# Designing a minibinder for a LEUNIG-like corepressor

The target is a LEUNIG-like transcriptional corepressor from flowering plants.

Target sequence: MLRSEILCAFFFSPTQAVLWYTDTLKPKSTLEEHSCLITDVRFSPSMSRFATSSFDKTVRVWDADSPGYSLRTFSGHSGNVMSLDFHPTKDDLICSCDGDGEIRYWSINHGSCARVFKGGTAPGTAQLRFQPRFGKYLALAAENVVSILDAETQNCRHSLQVN

Starting binder: GLAERERRLRARAEALLRRVLRLARREHPDEPVIVMNVSASPQGGDEYELRIELEGPDGVPVELSPEGREAIRELERTTEELLSVHVRRRR

Co-folded model of the target and the binder:
């Protein structure tokens, strides 16, 4: 067992996430810093950190072991943040997207935005995910279009319309 | 009223969360890490759509049995209603 206290995060109100012990099925902490709807909660590959995105236009990073206050608050998105993901092998790298179609890469260690770019398709509700395991590609789903970008160059490799 | 409904929905959502977590561990006993990822999207008014995904190591999707999938959908529906009631109560 990697940890006797495997954790998950869930939210029972728009602005608060609750961290839970999955082995004992009991709450551990409440995360109260966001001022608007939380849209995504994800754990880093190591499970030592997790991140939350919100309509307050921030992405916040938290220490899973000591989640009192956020380790980082990433500001810069001009629109509501709709989705985030951790790179599967680069524990320092988070990407996020907003409702205007802007995508940002964030460095946790530097505490700063490493890259800003557009994902290509229409603004609105969007979701992004790195390719599992390797993270060579970034998938973007917006409306009924899925785009596959090279994660390093941000060049679109494929666009697929889905019904 | 709304306060009582919010309390009942919260209690039900917590019970459903526990059920989903138990099913995931029972159905995947050898999986060292199962991550629950939760997304919320506003749908207009005070309505929300939630999507819950389970992933194993390195972001590989984890499938549950039909029982587990139904528990996830019930948790999604219950929490969507809870978020709506929470917002309406505080207006």
């Amino acid at each position: 067992m990697l940890r006797s206290e495997i954790l998950c995060a869930f939210f029972f109100s728009p602005t608060q996430a609750v961290l839970w012990y999955t082995d004992t099925l009991k709450p551990k902490s409440t995360l109260e810093e966001h001022s608007c709807l939380i849209t995504d909660v994800r754990f880093s590959p190591s499970m030592s950190r997790f991140a939350t995105s919100s309509f307050d236009k921030t992405v916040r990073v938290w220490d899973a072991d000591s989640p009192g206050y956020s380790l980082r608050t990433f500001s810069g998105h001009s629109g509501n943040v709709m989705s985030l993901d951790f790179h599967p092998t680069k524990d320092d790298l988070i990407c996020s997207c907003d409702g205007d179609g802007e995508i940002r890469y964030w460095s946790i260690n530097h505490g700063s935005c490493a890259r800003v770019f557009k994902g290509g398709t229409a603004p609105g509700t969007a979701q992004l995910r790195f390719q599992p395991r390797f993270g060579k590609y970034l998938a973007l789903a917006a409306e009924n279009v899925v785009s596959i970008l090279d994660a390093e160059t941000q060049n679109c490799r494929h666009s697929l319309q889905v019904n | 009223g709304l306060a009582e409904r919010e309390r009942r929905l919260r209690a039900r959502a917590e019970a459903l969360l526990r059920r989903v977590l138990r099913l995931a561990r029972r159905e995947h006993p050898d999986e060292p890490v199962i991550v629950m990822n939760v997304s919320a999207s506003p749908q207009g008014g005070d309505e929300y759509e939630l999507r819950i995904e389970l992933e194993g190591p390195d972001g590989v999707p984890v499938e549950l049995s039909p029982e587990g999938r139904e528990a996830i959908r019930e948790l999604e529906r219950t929490t969507e209603e809870l978020l709506s009631v929470h917002v309406r109560r505080r207006r």

All structures and outcomes here come from computed predictions, with no affinity measured.

## Round 1: S39Y + L50M

What happens when binder strand residues S39 and L50, which only graze the target near D40 and F10 respectively, grow larger?

The pair is disfavored by the calculation. Y39 lies against target D40 and Q127 and hydrogen-bonds to R42, while M50 reaches target F11. These added contacts leave the loss unexplained.

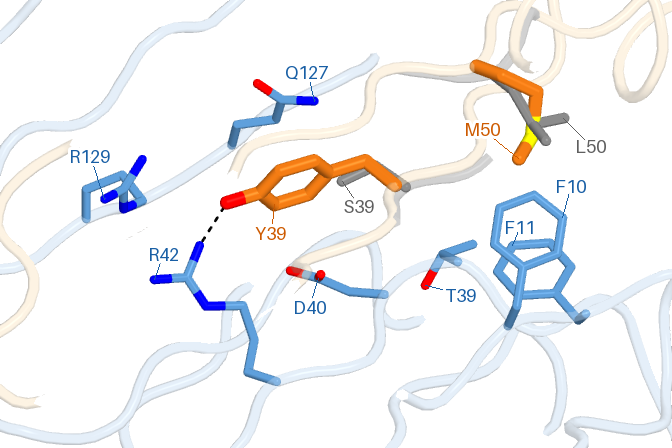
S39Y + L50M near target F11, D40 and R42, with old side chains gray, new ones orange and target residues blue. Here and below, any dashes link polar atoms that lie close in one sampled model; the description keeps to bonds found in a majority of the models.

## Round 2: N37M + V38P + A40R + R51P

Binder N37 touches target R42, V38 and A40 form backbone hydrogen bonds with target V41 and T39, and R51 brushes target Q127. How do these strand substitutions fare?

The variant is expected to be a much weaker binder. The pose shifts, M37 meets target F10, and R40 bonds to target Q127. Proline lacks a backbone NH, which may explain why P38 loses the pairing with target V41.

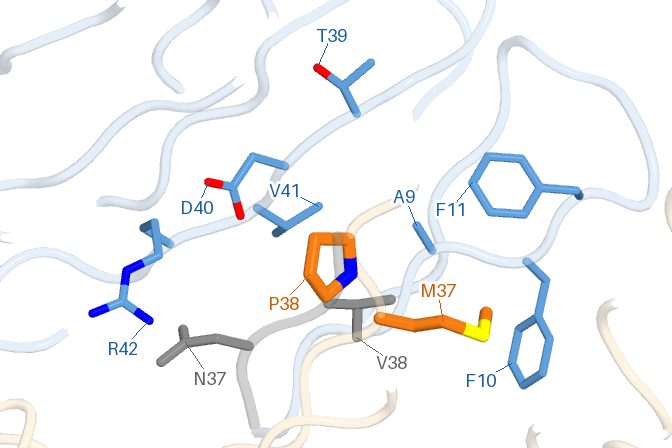
V38P and N37M near target F10, D40 and V41.

## Round 3: A40R + P42S

What follows from replacing both binder A40, which contacts target F11 and T39, and loop residue P42, which rests on target L37 and F55?

The pair comes out ahead in the prediction and becomes the working design. Neither new residue holds a steady contact, though binder L17 now reaches target F12. The contacts offer no clear explanation.

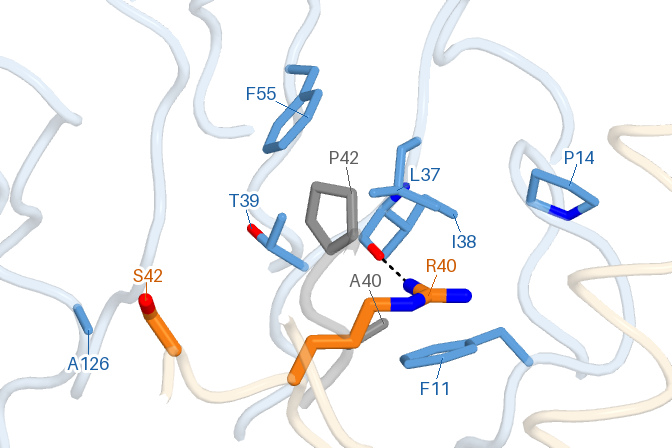
A40R + P42S near target F11, L37, T39 and F55.

## Round 4: R18M + L83A

In the first helix, binder R18 lies on target W20 and L25 and hydrogen-bonds to the L25 backbone. In the second, L83 covers target S13 and P14. What if both change?

This is expected to reduce affinity sharply. M18 keeps the packing but cannot make that hydrogen bond, and A83 seems too short to reach the target. Either loss could matter.

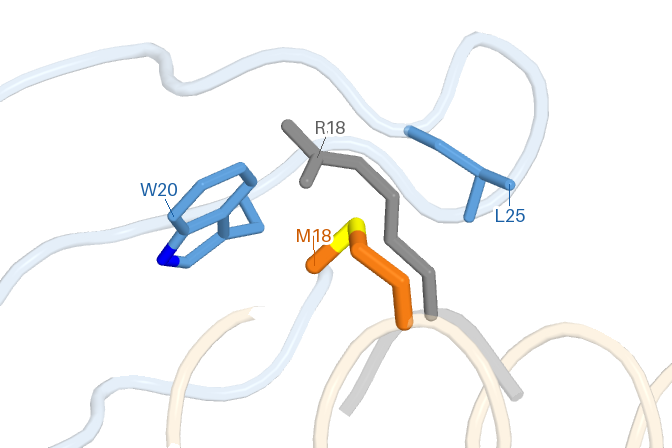
R18M beside target W20 and L25.

## Round 5: T79A + L82S

What do smaller side chains do in the binder's second helix, where T79 skims target F10 and F11 and L82 sits against target F12?

They come out far behind in the prediction. A79 packs against target F10, but S82 loses F12, as do binder A13 and L17. Uncovering that aromatic ring is a likely cost.

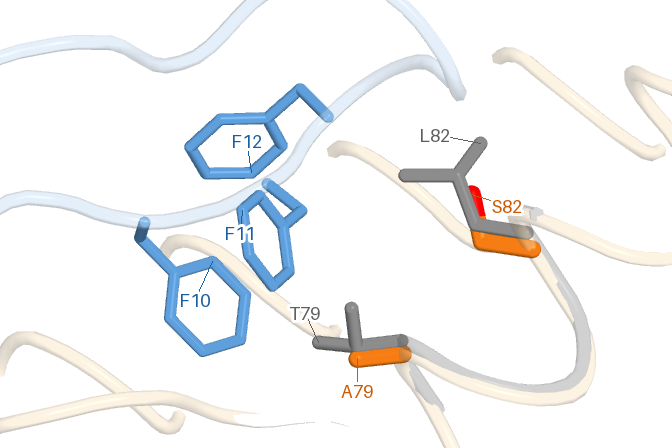
T79A + L82S near target F10, F11 and F12.

## Round 6: R18M + T79Y

How does replacing binder R18, the partner of target W20 and L25, combine with enlarging T79, which lightly meets target F10 and F11?

The calculation strongly disfavors the combination. Y79 contacts target F10, F11 and F12, but M18 again lacks the hydrogen bond, and binder D58 leaves target R133. Those losses may outweigh the aromatic packing.

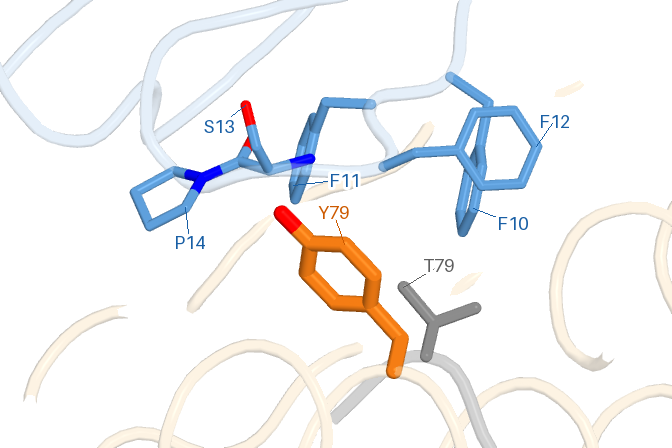
T79Y beside target F10, F11 and F12.

## Round 7: N37F + I52V + E53K + L82Q

Binder N37 now grazes target V41, I52 touches target F10, E53 forms salt bridges with target R42 and R129, and L82 covers target F12. What does changing them together do?

A weaker binder is expected. F37 contacts target A9 through F11, and Q82 stays on F12, bonding to its backbone. However, V52 loses its contact and K53 the salt bridges. A positive charge probably suits those arginines poorly.

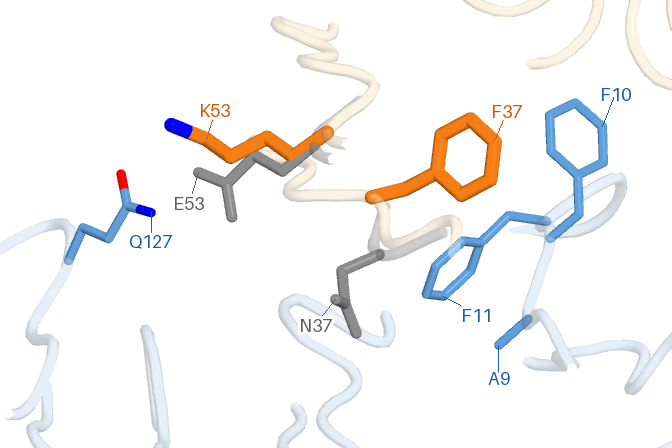
N37F and E53K near target F10, F11 and Q127, with the old binder laid onto the new pose.

## Round 8: R18Y + L83V

What if tyrosine replaces binder R18 at target W20 and L25, while valine replaces L83 at target S13 and P14?

The variant falls far behind in the prediction. In a shifted pose, Y18 keeps only its packing on target L25, and V83 scarcely reaches target P14 and L37. Both helices appear to lose useful contacts.

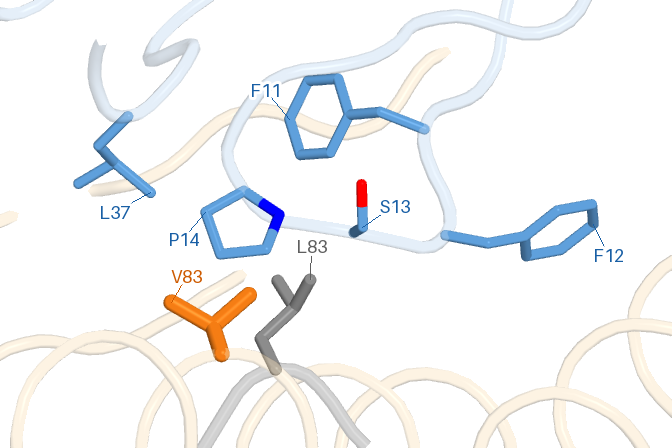
L83V near target S13, P14 and L37.

## Round 9: V38P + L82N

Binder V38 now sits loosely by target F11 and D40, while L82 covers target F12. How are proline and asparagine received?

They are heavily disfavored by the calculation, which cannot place the binder with confidence. Proline may disturb the strand and asparagine may cover F12 poorly, but there are no reliable contacts to check.

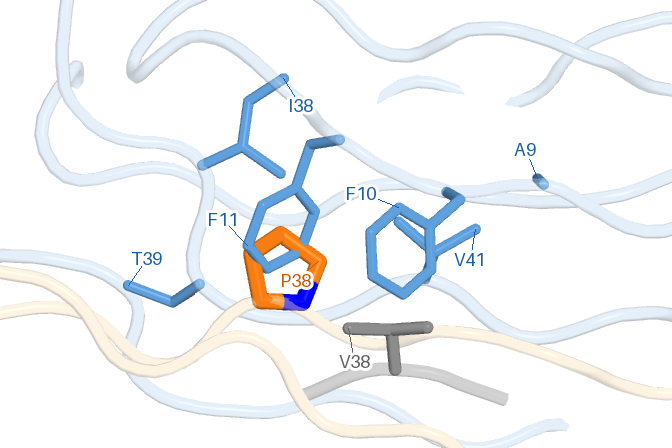
V38P near target F10, F11 and V41, with the variant laid onto the earlier design's pose.

## Round 10: R10K + A13N + N37T + D58E

Binder R10 and A13 flank target F12, N37 brushes target V41, and loop residue D58 holds target R133 through a salt bridge and backbone bond. What do these mostly conservative substitutions do?

They are expected to reduce affinity greatly. The pose moves, and although T37 bonds to target R42, binder E53 loses its salt bridge there. K10, N13 and E58 make only glancing contacts, suggesting that similar chemistry does not ensure a similar fit.

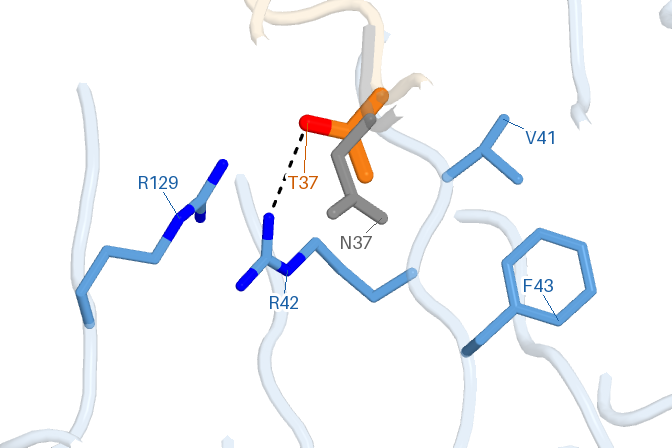
N37T near target V41, R42 and R129.

## Round 11: L17F + V38D + S39L + R51L

Binder L17 nestles among target C8, F10, F12 and W20, V38 and S39 skim the target strand around T39 and D40, and R51 has no steady partner. What comes of this set?

A much weaker binder is expected. F17 keeps the same neighbors, but the pose shifts and binder E53 loses its salt bridges. The larger ring, or D38's charge near target D40, could be responsible.

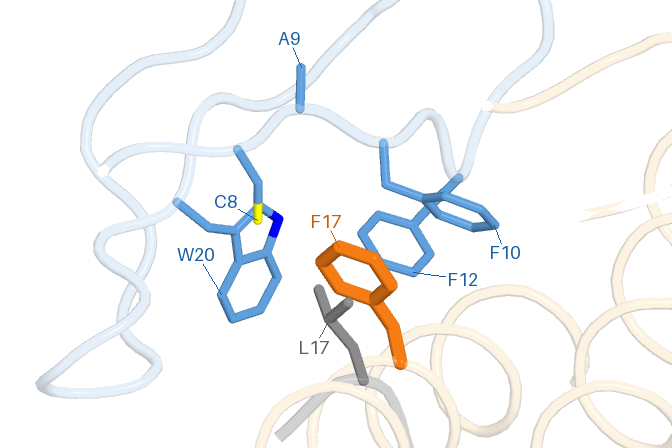
L17F among target C8, F10, F12 and W20.

## Round 12: S39V + S41A + Y48F + L83F

Binder S39 grazes target T39, S41 and Y48 lack steady contacts, and L83 rests on target S13 and P14. What does making this group more hydrophobic do?

The set is favored by the calculation and becomes the working design. F83 spans target F11 through P14 and also L37, which V39 and F48 touch too and A41 brushes. V39 also meets target F11 and pairs with the T39 backbone. Fuller burial of this nonpolar patch probably helps, though no single substitution can take the credit.

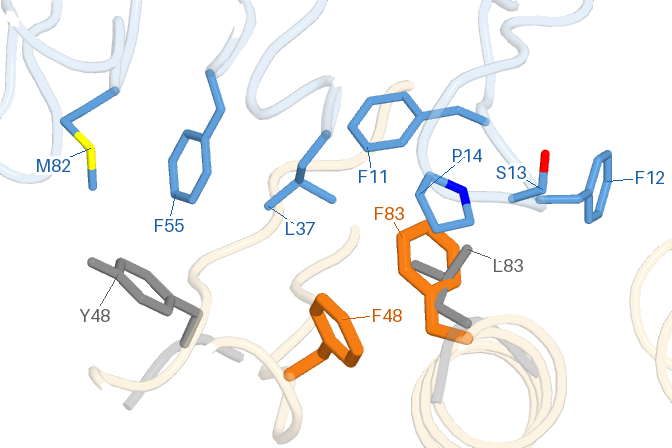
L83F and Y48F near target F11, F12, P14 and L37.

## Round 13: L21N + V33A + N37L + V60L

Binder L21 contacts target C8, T22 and L25, V33 grazes target L7, N37 now bonds to the target F11 backbone, and V60 touches target R133. How does the design respond to replacing them?

It comes out well behind in the prediction. N21 bonds to the target T22 backbone but leaves C8, binder L37 packs without a hydrogen bond, and L60 moves to target P132. Polarity may now be misplaced at both 21 and 37.

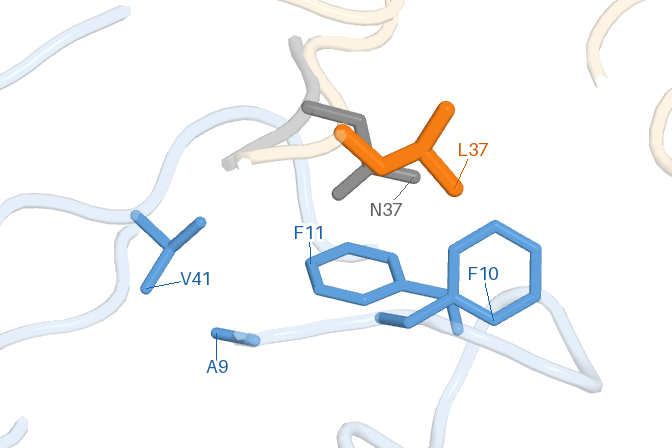
N37L beside target F10 and F11.

## Round 14: A13L + L17I

What if the first helix is repacked at binder A13, against target F12, and L17, against target C8, F10, F12 and W20?

The change is expected to reduce affinity. L13 still touches target F12, but I17 loses C8, and binder V35 loses its backbone bonds to target L7 and A9. Side-chain shape here may influence the neighboring strand pairing.

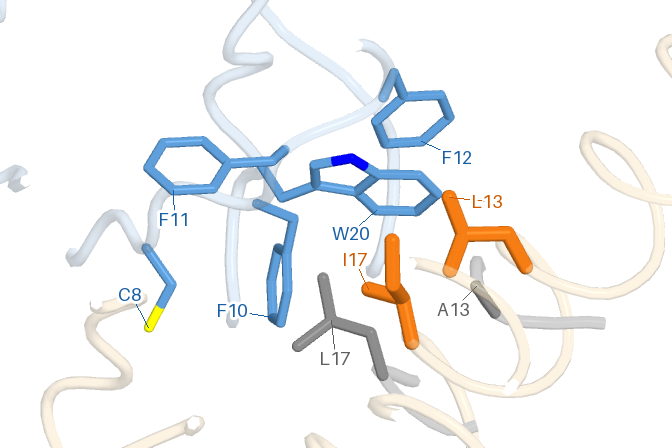
L17I and A13L near target C8, F10, F12 and W20.

## Round 15: V35A + M36A + V39S + F83Q

Binder V35 pairs with target L7 and A9, M36 covers target V41 through F43, and V39 and F83 share target F11 and L37. What happens with smaller or more polar residues?

The calculation disfavors them by a wide margin. A35 loses the pairing, A36 hardly makes contact, S39 retains only its backbone bond, and Q83 keeps just target S13 and P14. Reduced hydrophobic burial is a likely reason.

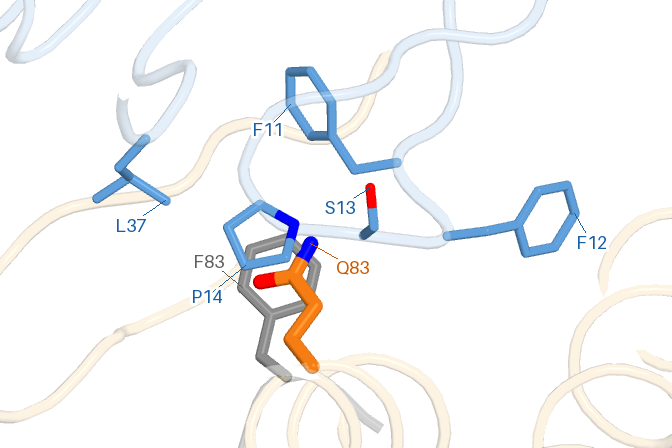
F83Q near target F11, S13, P14 and L37.

## Round 16: M36F + N37M + D58Q + F83H

Binder M36 lies on target V41 through F43, N37 bonds to target F11, D58 pairs with target R133, and F83 covers the target's F11 patch. How do these replacements compare?

They are expected to make a far weaker binder. F36 keeps only target R42, M37 loses the hydrogen bond, and Q58 the salt bridge. H83 bonds to the target F10 backbone but packs only against P14, suggesting that a polar ring substitutes poorly.

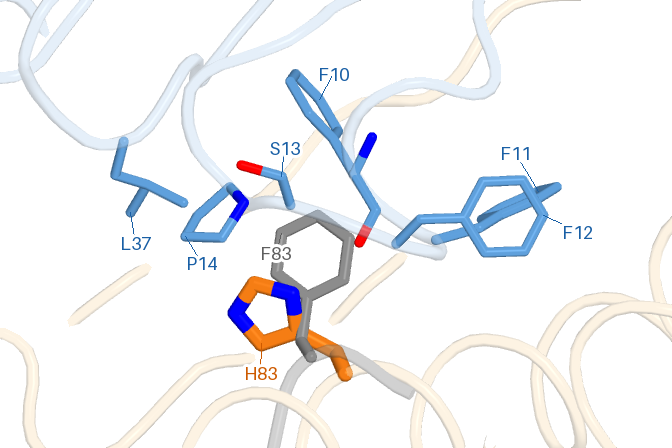
F83H near target F10, F11 and P14.

## Round 17: L21I + E53D

What do close relatives do for binder L21, beside target C8, T22 and L25, and E53, which bridges target R42 and R129?

The prediction is essentially unchanged, and the working design stays. I21 keeps the same partners. D53 keeps the salt bridges, giving up a hydrogen bond to target Q127 but no longer sitting close to D40's like charge. Preserving the main interactions seems sufficient.

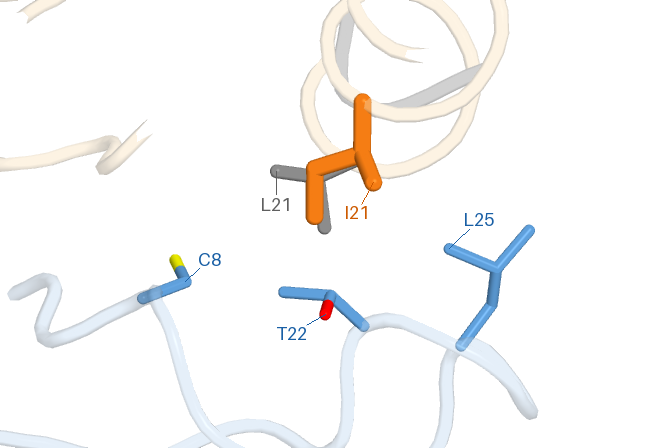
L21I beside target C8, T22 and L25.

## Round 18: V60F + F83T

What if binder V60, on target R133, gains a ring while F83, on target F11 through P14 and L37, loses one?

This variant comes out behind in the prediction. F60 moves to target P132, binder D58 loses its backbone bond and packing with target R133, and T83 only skims its patch. Either site could account for the decline.

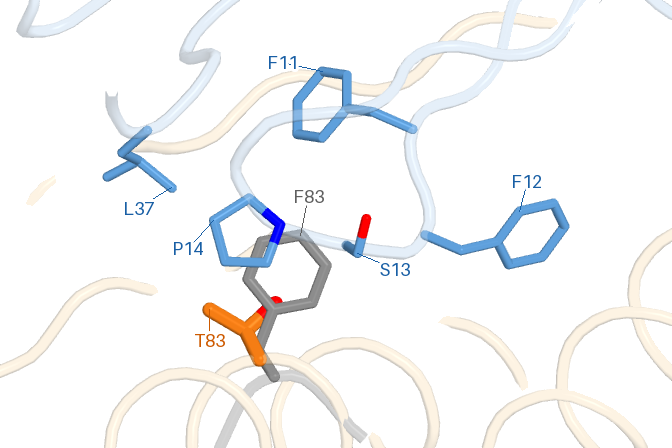
F83T near target F12, P14 and L37.

## The final design

The best design carries A40R + P42S from round 3 and S39V + S41A + Y48F + L83F from round 12. It comes out far ahead of the start in the prediction, with a confidently modelled interface.

Final binder: GLAERERRLRARAEALLRRVLRLARREHPDEPVIVMNVVRASQGGDEFELRIELEGPDGVPVELSPEGREAIRELERTTEELFSVHVRRRR

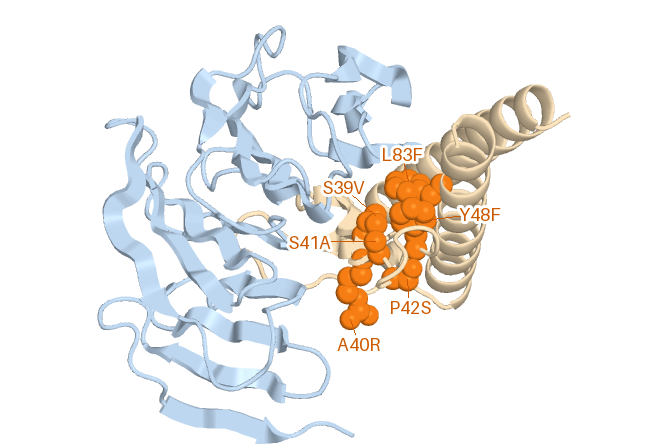
The final complex, with the target pale blue, the binder pale orange and side chains that differ from the start as orange spheres.

## What this target wants

Because substitutions came in groups, preferences at single positions are inferences. The predictions favor hydrophobic cover on target C8, F10, F12 and W20, supplied by binder A13, L17, L82 and leucine or isoleucine at 21. They also favor binder F83, V39 and F48 around target F11, P14 and L37.

On the binder's first strand, they favor V35 and V39 pairing with the target backbone and M36 covering target V41 through F43. Favored polar partners are binder R18 and N37 for the backbones of target L25 and F11, an acid at 53 for target R42 and R129, and D58 beside V60 for target R133.

The calculation disfavors variants with proline or aspartate at binder position 38, a positive charge at 53, polar residues at 82, or small or polar ones at 83. Extra bulk alone is no route to better predicted binding.